# Nanobody variants against the TBC1D2B PH domain

The starting design is a 120-residue nanobody modelled against the strands and adjoining loops of the PH domain of human TBC1 domain family member 2B.

Target: PARLCGYLQKLSGKGPLRGYRSRWFVFDARRCYLYYFKSPQDALPLGHLDIADACFSYQGPDEAAEPGTEPPAHFQVHSAGAVTVLKAPNRQLMTYWLQELQQKRW

Starting nanobody: EVQLVESGGGLVQAGGSLRLSCAASGFINDIIAMDWYRQAPGKQRVVVASIFSDGYTEYSNSVKGRFTISRDNAKNTVYLQMNSLKPEDTAVYYCAALEYTRGGTLEDYWGQGTQVTVSS

The predicted pose of the binder on its target:
Amino acid sequence: PARLCGYLQKLSGKGPLRGYRSRWFVFDARRCYLYYFKSPQDALPLGHLDIADACFSYQGPDEAAEPGTEPPAHFQVHSAGAVTVLKAPNRQLMTYWLQELQQKRW
Amino acid sequence: EVQLVESGGGLVQAGGSLRLSCAASGFINDIIAMDWYRQAPGKQRVVVASIFSDGYTEYSNSVKGRFTISRDNAKNTVYLQMNSLKPEDTAVYYCAALEYTRGGTLEDYWGQGTQVTVSS
């Protein structure tokens, strides 16, 4: 009964208000949609991403590494002609989300 | 818990119309999507139309332009207006609802179905 859910930062907004905002993500395997909410306590989602035909992109761990820096933890979801940038709390959780989203849409 | 009751099915001649209703009861404040599915004899149940909490709708290609999903929030009822019916639309039609429980749980509910038969 565990399902894929958790906080990710979503790059949102336009112009001077563009920035990462924390969103609560919940994956709906029946529809293959990833809903996002302002918080787990909100009853209605702010929106959703269609995962069924989505493509994912991200940087490898050694592509942007400087000594003493953390590996990148953001990835892009390409779906329905749009790109959504998401950032996990760390690289390990980013990899977990990517693995789960690619696996669960089967 | 959510309970769904469909009505409005029946026998209709090709080219005719029917309106299906799905009344929802129980803890309905957390429903974030409602759908109509259909299952023809010997076939798998497939989605026909969906309506989301923000009013966004989706349709299968086979019914687009002929069927319209809508919601009456005052009655907690979702409708499927089916126009220009074809014999291929003959199926048991099921209402489904997706509930979000605070803390991250999604749960699906189903009605028991209503028969639609379209004669040629």

All structures and binding outcomes here come from computation, not from experiment. Numbering is sequential along each chain and follows no antibody scheme.

The binder's CDR1 and CDR2 cover target Tyr33, Tyr35, Pro45 and His48. CDR3 runs across the strands at target Trp24, Val26 and Phe37 and reaches the loop at Pro40 and Gln41. Binder Asp35 and Asp108, along with framework residues Tyr37 and Trp110, face a basic target loop carrying Arg30 and Arg31. Each variant is made from the current lead, the best design so far.

## Asp35Leu

Binder Asp35, in CDR1, forms salt bridges with target Arg30 and Arg31. With leucine here, the variant is predicted to bind far more weakly, and the starting design remains the current lead. No reliable pose emerges. Leucine is similar in size but uncharged, so it probably leaves the arginines short of a partner.

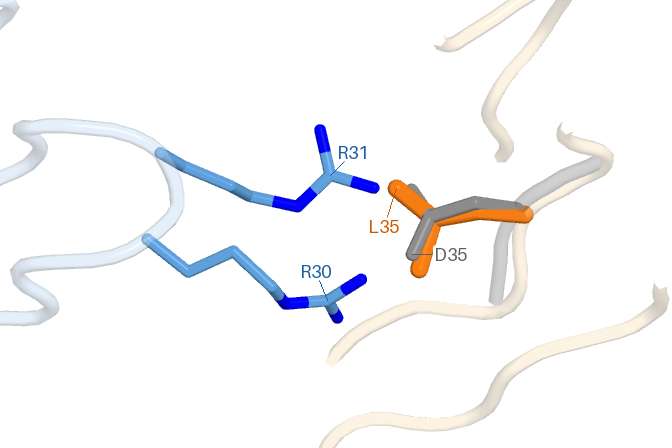
Asp35Leu overlaid on the starting pose near target Arg30 and Arg31, with the old side chain gray, the new one orange and target residues blue. Each close-up shows one of several predicted models, with close polar atoms joined by dashes; the text counts only contacts that most of the models share.

## Ala33Leu

Binder Ala33, also in CDR1, only grazes target Arg31. The leucine variant is predicted to bind more tightly and becomes the current lead. Leu33 rests against target Arg31 and Tyr35. Binder Tyr37 also gains packing and a hydrogen bond with that arginine, while binder Phe52 reaches target His48. The larger nonpolar side chain likely fills space that alanine leaves empty.

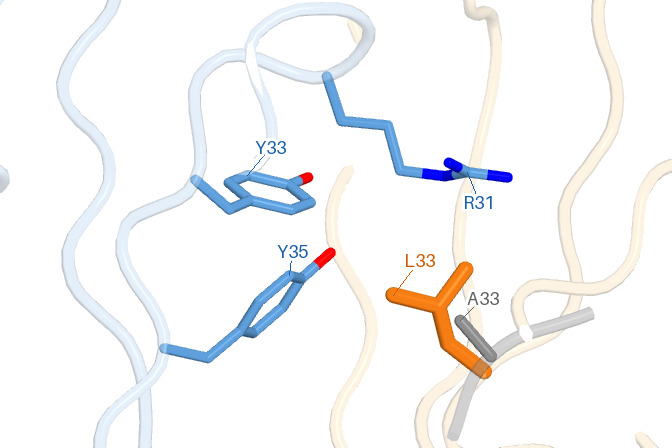
Ala33Leu with target Arg31, Tyr33 and Tyr35.

## Arg102Tyr

In CDR3, Arg102 lies along target Gln41 and hydrogen-bonds to its backbone. Tyrosine leaves predicted binding about the same and is not kept. Its ring meets target Pro40 and Gln41, but the backbone bond goes, as does the one between binder Tyr37 and target Arg31. The new packing may roughly offset the losses.

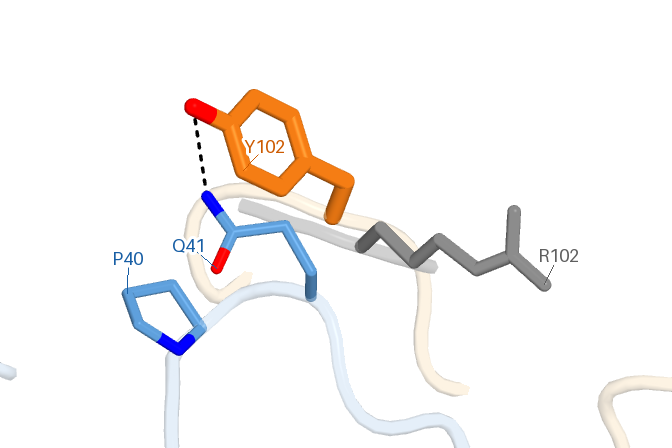
Arg102Tyr beside target Pro40 and Gln41.

## Tyr100Trp

CDR3 residue Tyr100 sits against target Phe37 and hydrogen-bonds to target Trp24 and the Pro40 backbone. The tryptophan variant is predicted to bind much more weakly and is dropped. It cannot be placed with confidence. Tryptophan is bulkier and lacks the hydroxyl, which suggests that this site needs tyrosine's particular shape and hydrogen bonding.

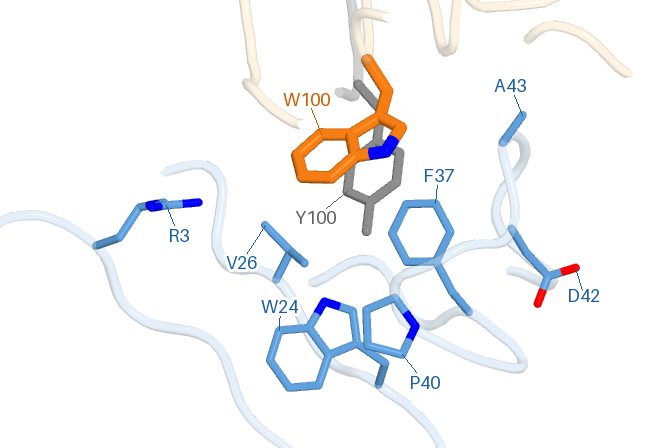
Tyr100Trp overlaid on the current lead's pose, among target residues including Trp24, Phe37 and Pro40.

## Gly103Trp

Gly103 in CDR3 makes a backbone-to-backbone hydrogen bond with target Pro40. Given tryptophan here, the nanobody is predicted to bind far more weakly, so glycine stays. There is no dependable pose to inspect. Glycine permits close approach and unusual backbone angles, and a large side chain could interfere with either.

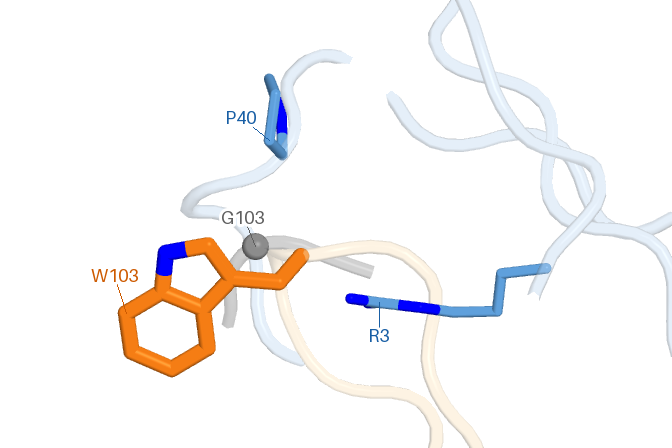
Gly103Trp overlaid on the current lead's pose, with target Arg3 and Pro40.

## Asp108Lys

Asp108, late in CDR3, forms salt bridges with target Arg30 and Arg31. The lysine variant is predicted to bind far more weakly than the current lead and is set aside. Its placement is uncertain. In this sequence, the interface apparently cannot accommodate a positive charge replacing an acid beside the arginines.

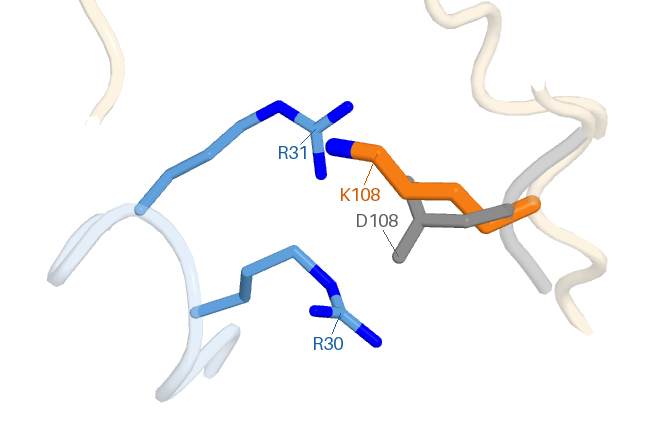
Asp108Lys overlaid on the current lead's pose, with target Arg30 and Arg31.

## Gly104His

CDR3 residue Gly104 brushes target Arg3, Trp24 and Val26. Histidine makes little difference to predicted binding, and the current lead stands. His104 finds no lasting target contact. Elsewhere, binder Arg102 gains contact with target Ala43, and binder Phe52 loses target Tyr35. Unlike its neighbour, this glycine seems to leave room for a side chain.

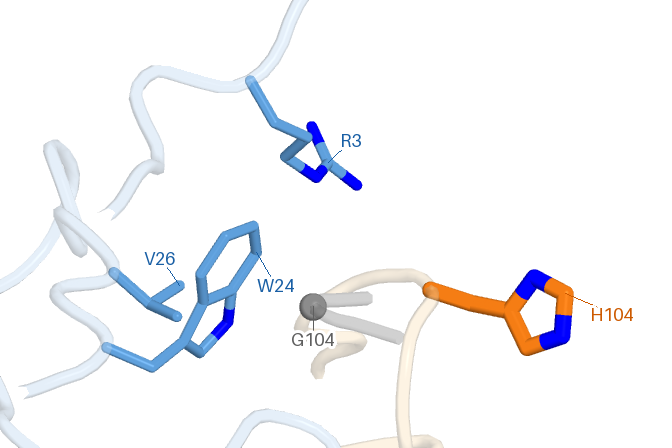
Gly104His near target Arg3, Trp24 and Val26.

## Glu58Lys

Glu58 in CDR2 touches target Tyr33, hydrogen-bonds to target His48 and lies near the similarly charged target Asp50. With lysine, the design is predicted to bind more tightly, and the mutation joins Ala33Leu in the current lead. Lys58 still touches target Tyr33 and forms a salt bridge with Asp50. Turning repulsion into attraction probably outweighs losing the His48 bond and binder Tyr37's contacts with target Arg31.

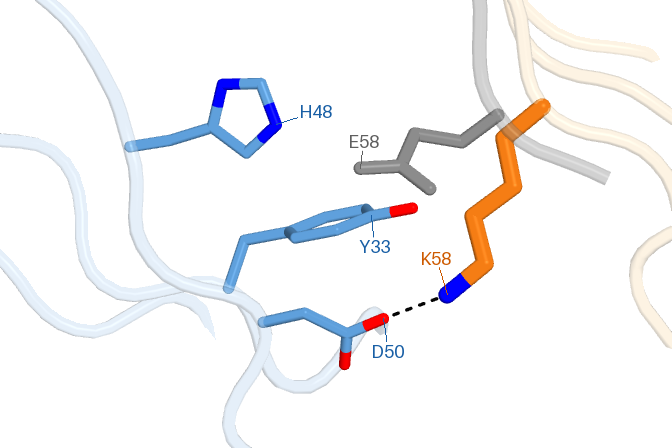
Glu58Lys with target Tyr33, His48 and Asp50.

## Ser53Tyr

Ser53 in CDR2 makes only glancing contact with target Leu44. Predicted binding is essentially unchanged with tyrosine, which is not carried forward. The ring lies against target Leu44 and Pro45, and Tyr53 hydrogen-bonds to the Pro45 backbone. Binder Ile32 loses its own contact with Leu44, however, so the tyrosine may partly be taking over surface that was already covered.

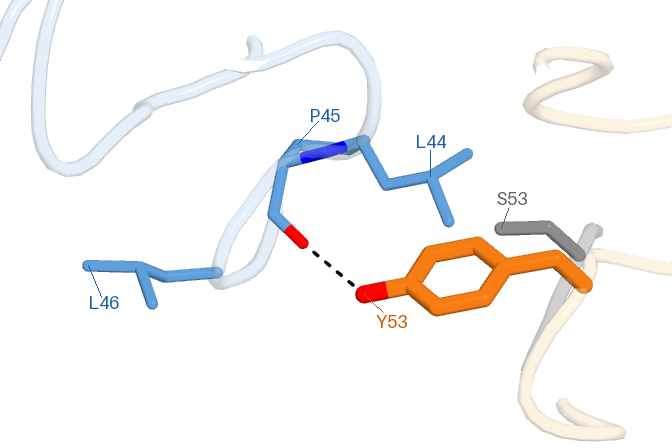
Ser53Tyr beside target Leu44, Pro45 and Leu46.

## Asp30Arg

Binder Asp30, in CDR1, just reaches target Ala43. The arginine variant is predicted to bind more tightly and becomes the current lead, retaining Leu33 and Lys58. The new side chain settles against Ala43 and binder Tyr100 gains contact with target Val26, while some contacts made by binder Lys58, Arg102 and Thr105 are lost. Target Asp42 is next in the chain, so a better charge match may contribute, although no salt bridge appears.

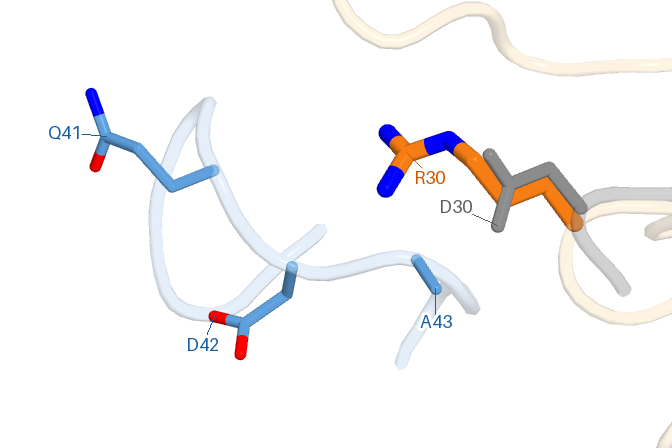
Binder Asp30Arg with target Gln41, Asp42 and Ala43.

## Phe52Tyr

Phe52 in CDR2 nestles against target Tyr33 and His48. Adding a hydroxyl gives a variant that is predicted to bind more weakly, so phenylalanine stays. Tyr52 keeps both contacts, and both it and binder Lys58 gain hydrogen bonds to target Tyr33. These contacts do not explain the decline, though the cost of stripping water from the hydroxyl might.

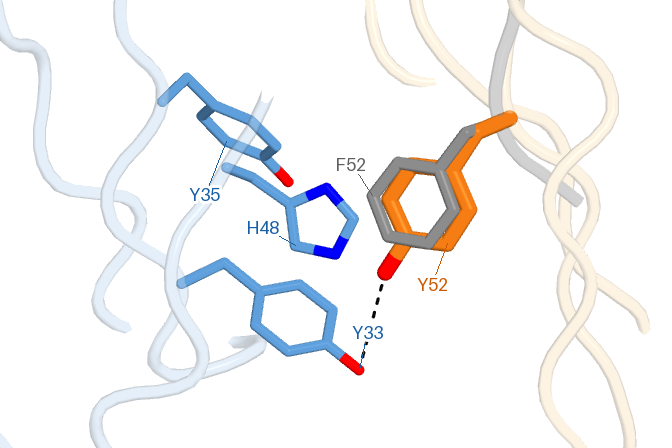
Phe52Tyr with target Tyr33, Tyr35 and His48.

## Thr105Asp

CDR3 residue Thr105 leans on target Arg3. The aspartate variant is predicted to bind about as tightly as the current lead and is not adopted. Asp105 forms a salt bridge with Arg3. That arginine is in a loop near the start of the chain, where mobility and competing water may make an ion pair worth little.

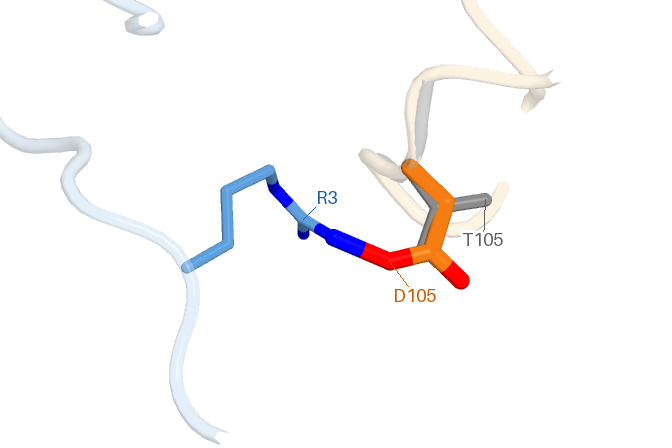
Thr105Asp next to target Arg3.

## Leu106Phe

Leu106 in CDR3 covers target strand residues Val26, Asp28 and Tyr35. With phenylalanine, the nanobody is predicted to bind more weakly, and leucine is retained. The ring touches the same residues, so the contacts offer no clear cause. A flat, rigid ring may fit this surface less well than a branched side chain.

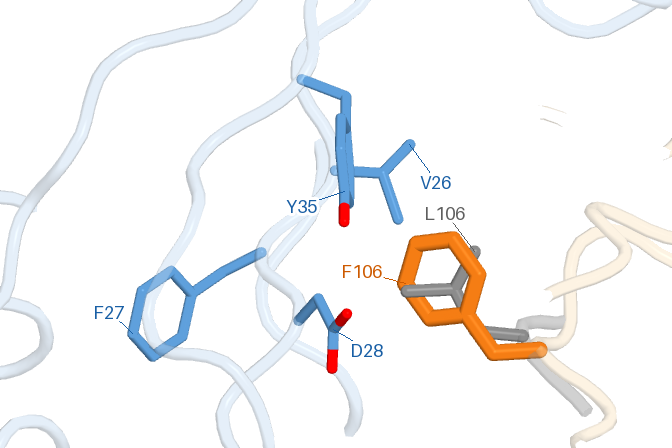
Leu106Phe with target Val26, Phe27, Asp28 and Tyr35.

## Tyr56Ser

Tyr56 in CDR2 rests on target His48. Shrinking it to serine has little effect on predicted binding, and the current lead is unchanged. Ser56 hardly reaches the histidine, which suggests that the original ring contact contributes little.

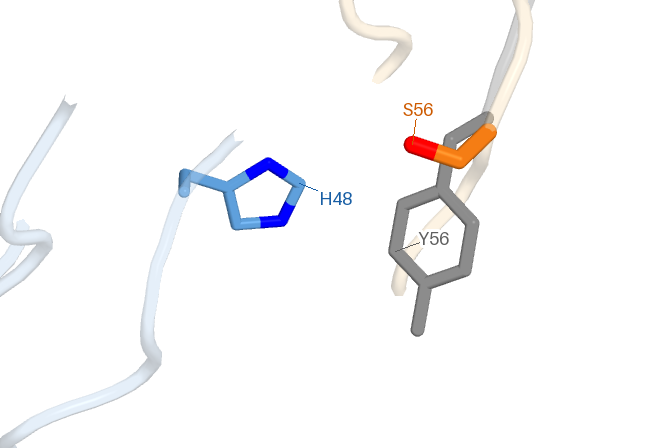
Tyr56Ser beside target His48.

## Asp108Lys on the Asp30Arg + Ala33Leu + Glu58Lys background

Binder Asp108 still pairs with target Arg30 and Arg31 in the current lead. This time the lysine variant is predicted to bind about equally well, and it is not kept. Lys108 makes only faint contact with the arginines, and the surroundings shift. Binder Val47 and Ser50 engage target Arg31 as binder Leu33 and Leu98 release it, and Leu33 trades target Tyr35 for target Tyr33.

Glu58Lys and Asp30Arg have both arrived since the earlier test. They may hold the complex together while this region rearranges, but neither can be credited alone.

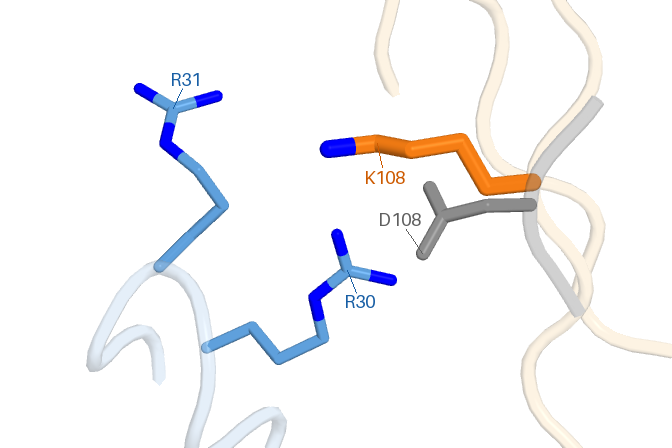
Asp108Lys with target Arg30 and Arg31.

## Leu33Tyr

Binder Leu33 in CDR1 contacts target Arg31 and Tyr35. The tyrosine variant is predicted to bind far more weakly and is discarded. The new ring keeps the Arg31 contact but meets target Tyr33 in place of Tyr35. Taken with the alanine comparison, this suggests a space that leucine fills and that tyrosine is too long or too polar to suit.

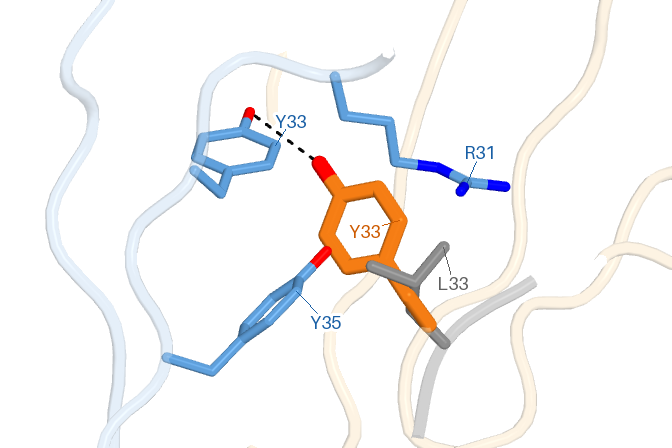
Binder Leu33Tyr with target Arg31, Tyr33 and Tyr35.

## Ser50Thr

Binder Ser50, in CDR2, has no persistent contact with the target. Threonine leaves predicted binding about level, so serine stays. Thr50 makes no steady contact either, although binder Lys58 regains its packing against target Tyr33. The extra methyl group seems to be tolerated without adding much.

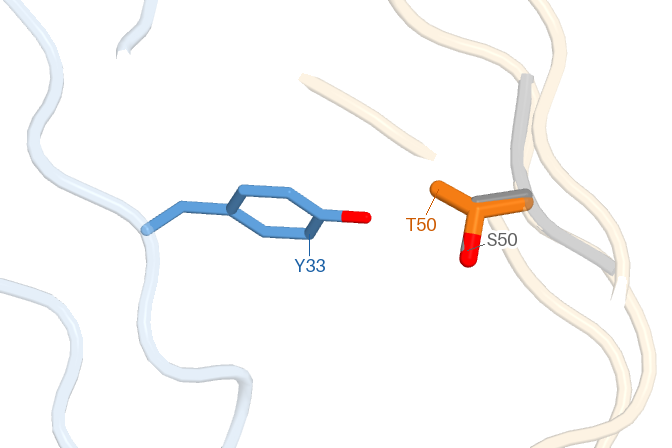
Ser50Thr with target Tyr33.

## Asp30Arg + Ala33Leu + Glu58Lys

The best design of the series carries these three mutations. It is predicted to bind far more tightly than the starting nanobody, and its interface is modelled with confidence.

Final nanobody: EVQLVESGGGLVQAGGSLRLSCAASGFINRIILMDWYRQAPGKQRVVVASIFSDGYTKYSNSVKGRFTISRDNAKNTVYLQMNSLKPEDTAVYYCAALEYTRGGTLEDYWGQGTQVTVSS

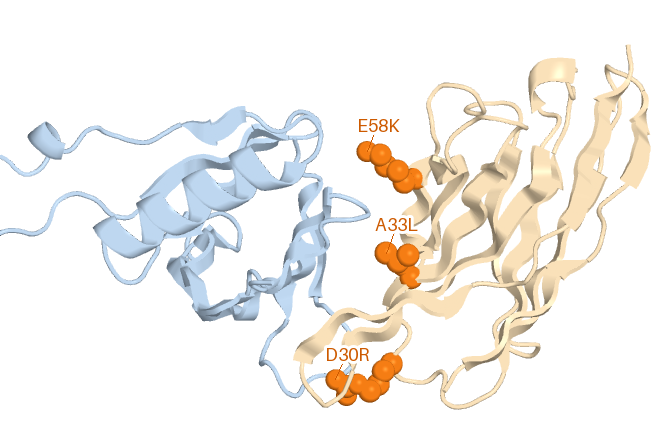
The whole final complex, with the target pale blue, the binder pale orange and the side chains from Asp30Arg + Ala33Leu + Glu58Lys as orange spheres.

## What the target wants from a binder

Over the target's strands, the predictions favor closely fitted side chains. These are binder Leu33 against target Tyr35 and nearby Arg31, binder Phe52 against target Tyr33 and His48, and binder Leu106 against target Val26, Asp28 and Tyr35. They also favor tyrosine at binder position 100, hydrogen-bonded to target Trp24 and Pro40, and glycine at 103. Larger aromatic replacements weaken predicted binding at all five positions, most sharply at 33, 100 and 103.

The preferred charge depends on the patch. The basic loop at target Arg30 and Arg31 favors aspartate at binder position 35. Aspartate is also the safer choice at 108, where the cost of lysine depends on the rest of the sequence. Near the target's acids, the predictions favor lysine at binder position 58, facing Asp50, and arginine at binder position 30, beside the Asp42 loop. Acidic residues are best avoided at both.

The substitutions tried at binder positions 50, 53, 56, 102, 104 and 105 scarcely move predicted binding, even when they add a hydrogen bond or salt bridge. The predictions reward a snug fit and locally matched charge more reliably than extra contacts.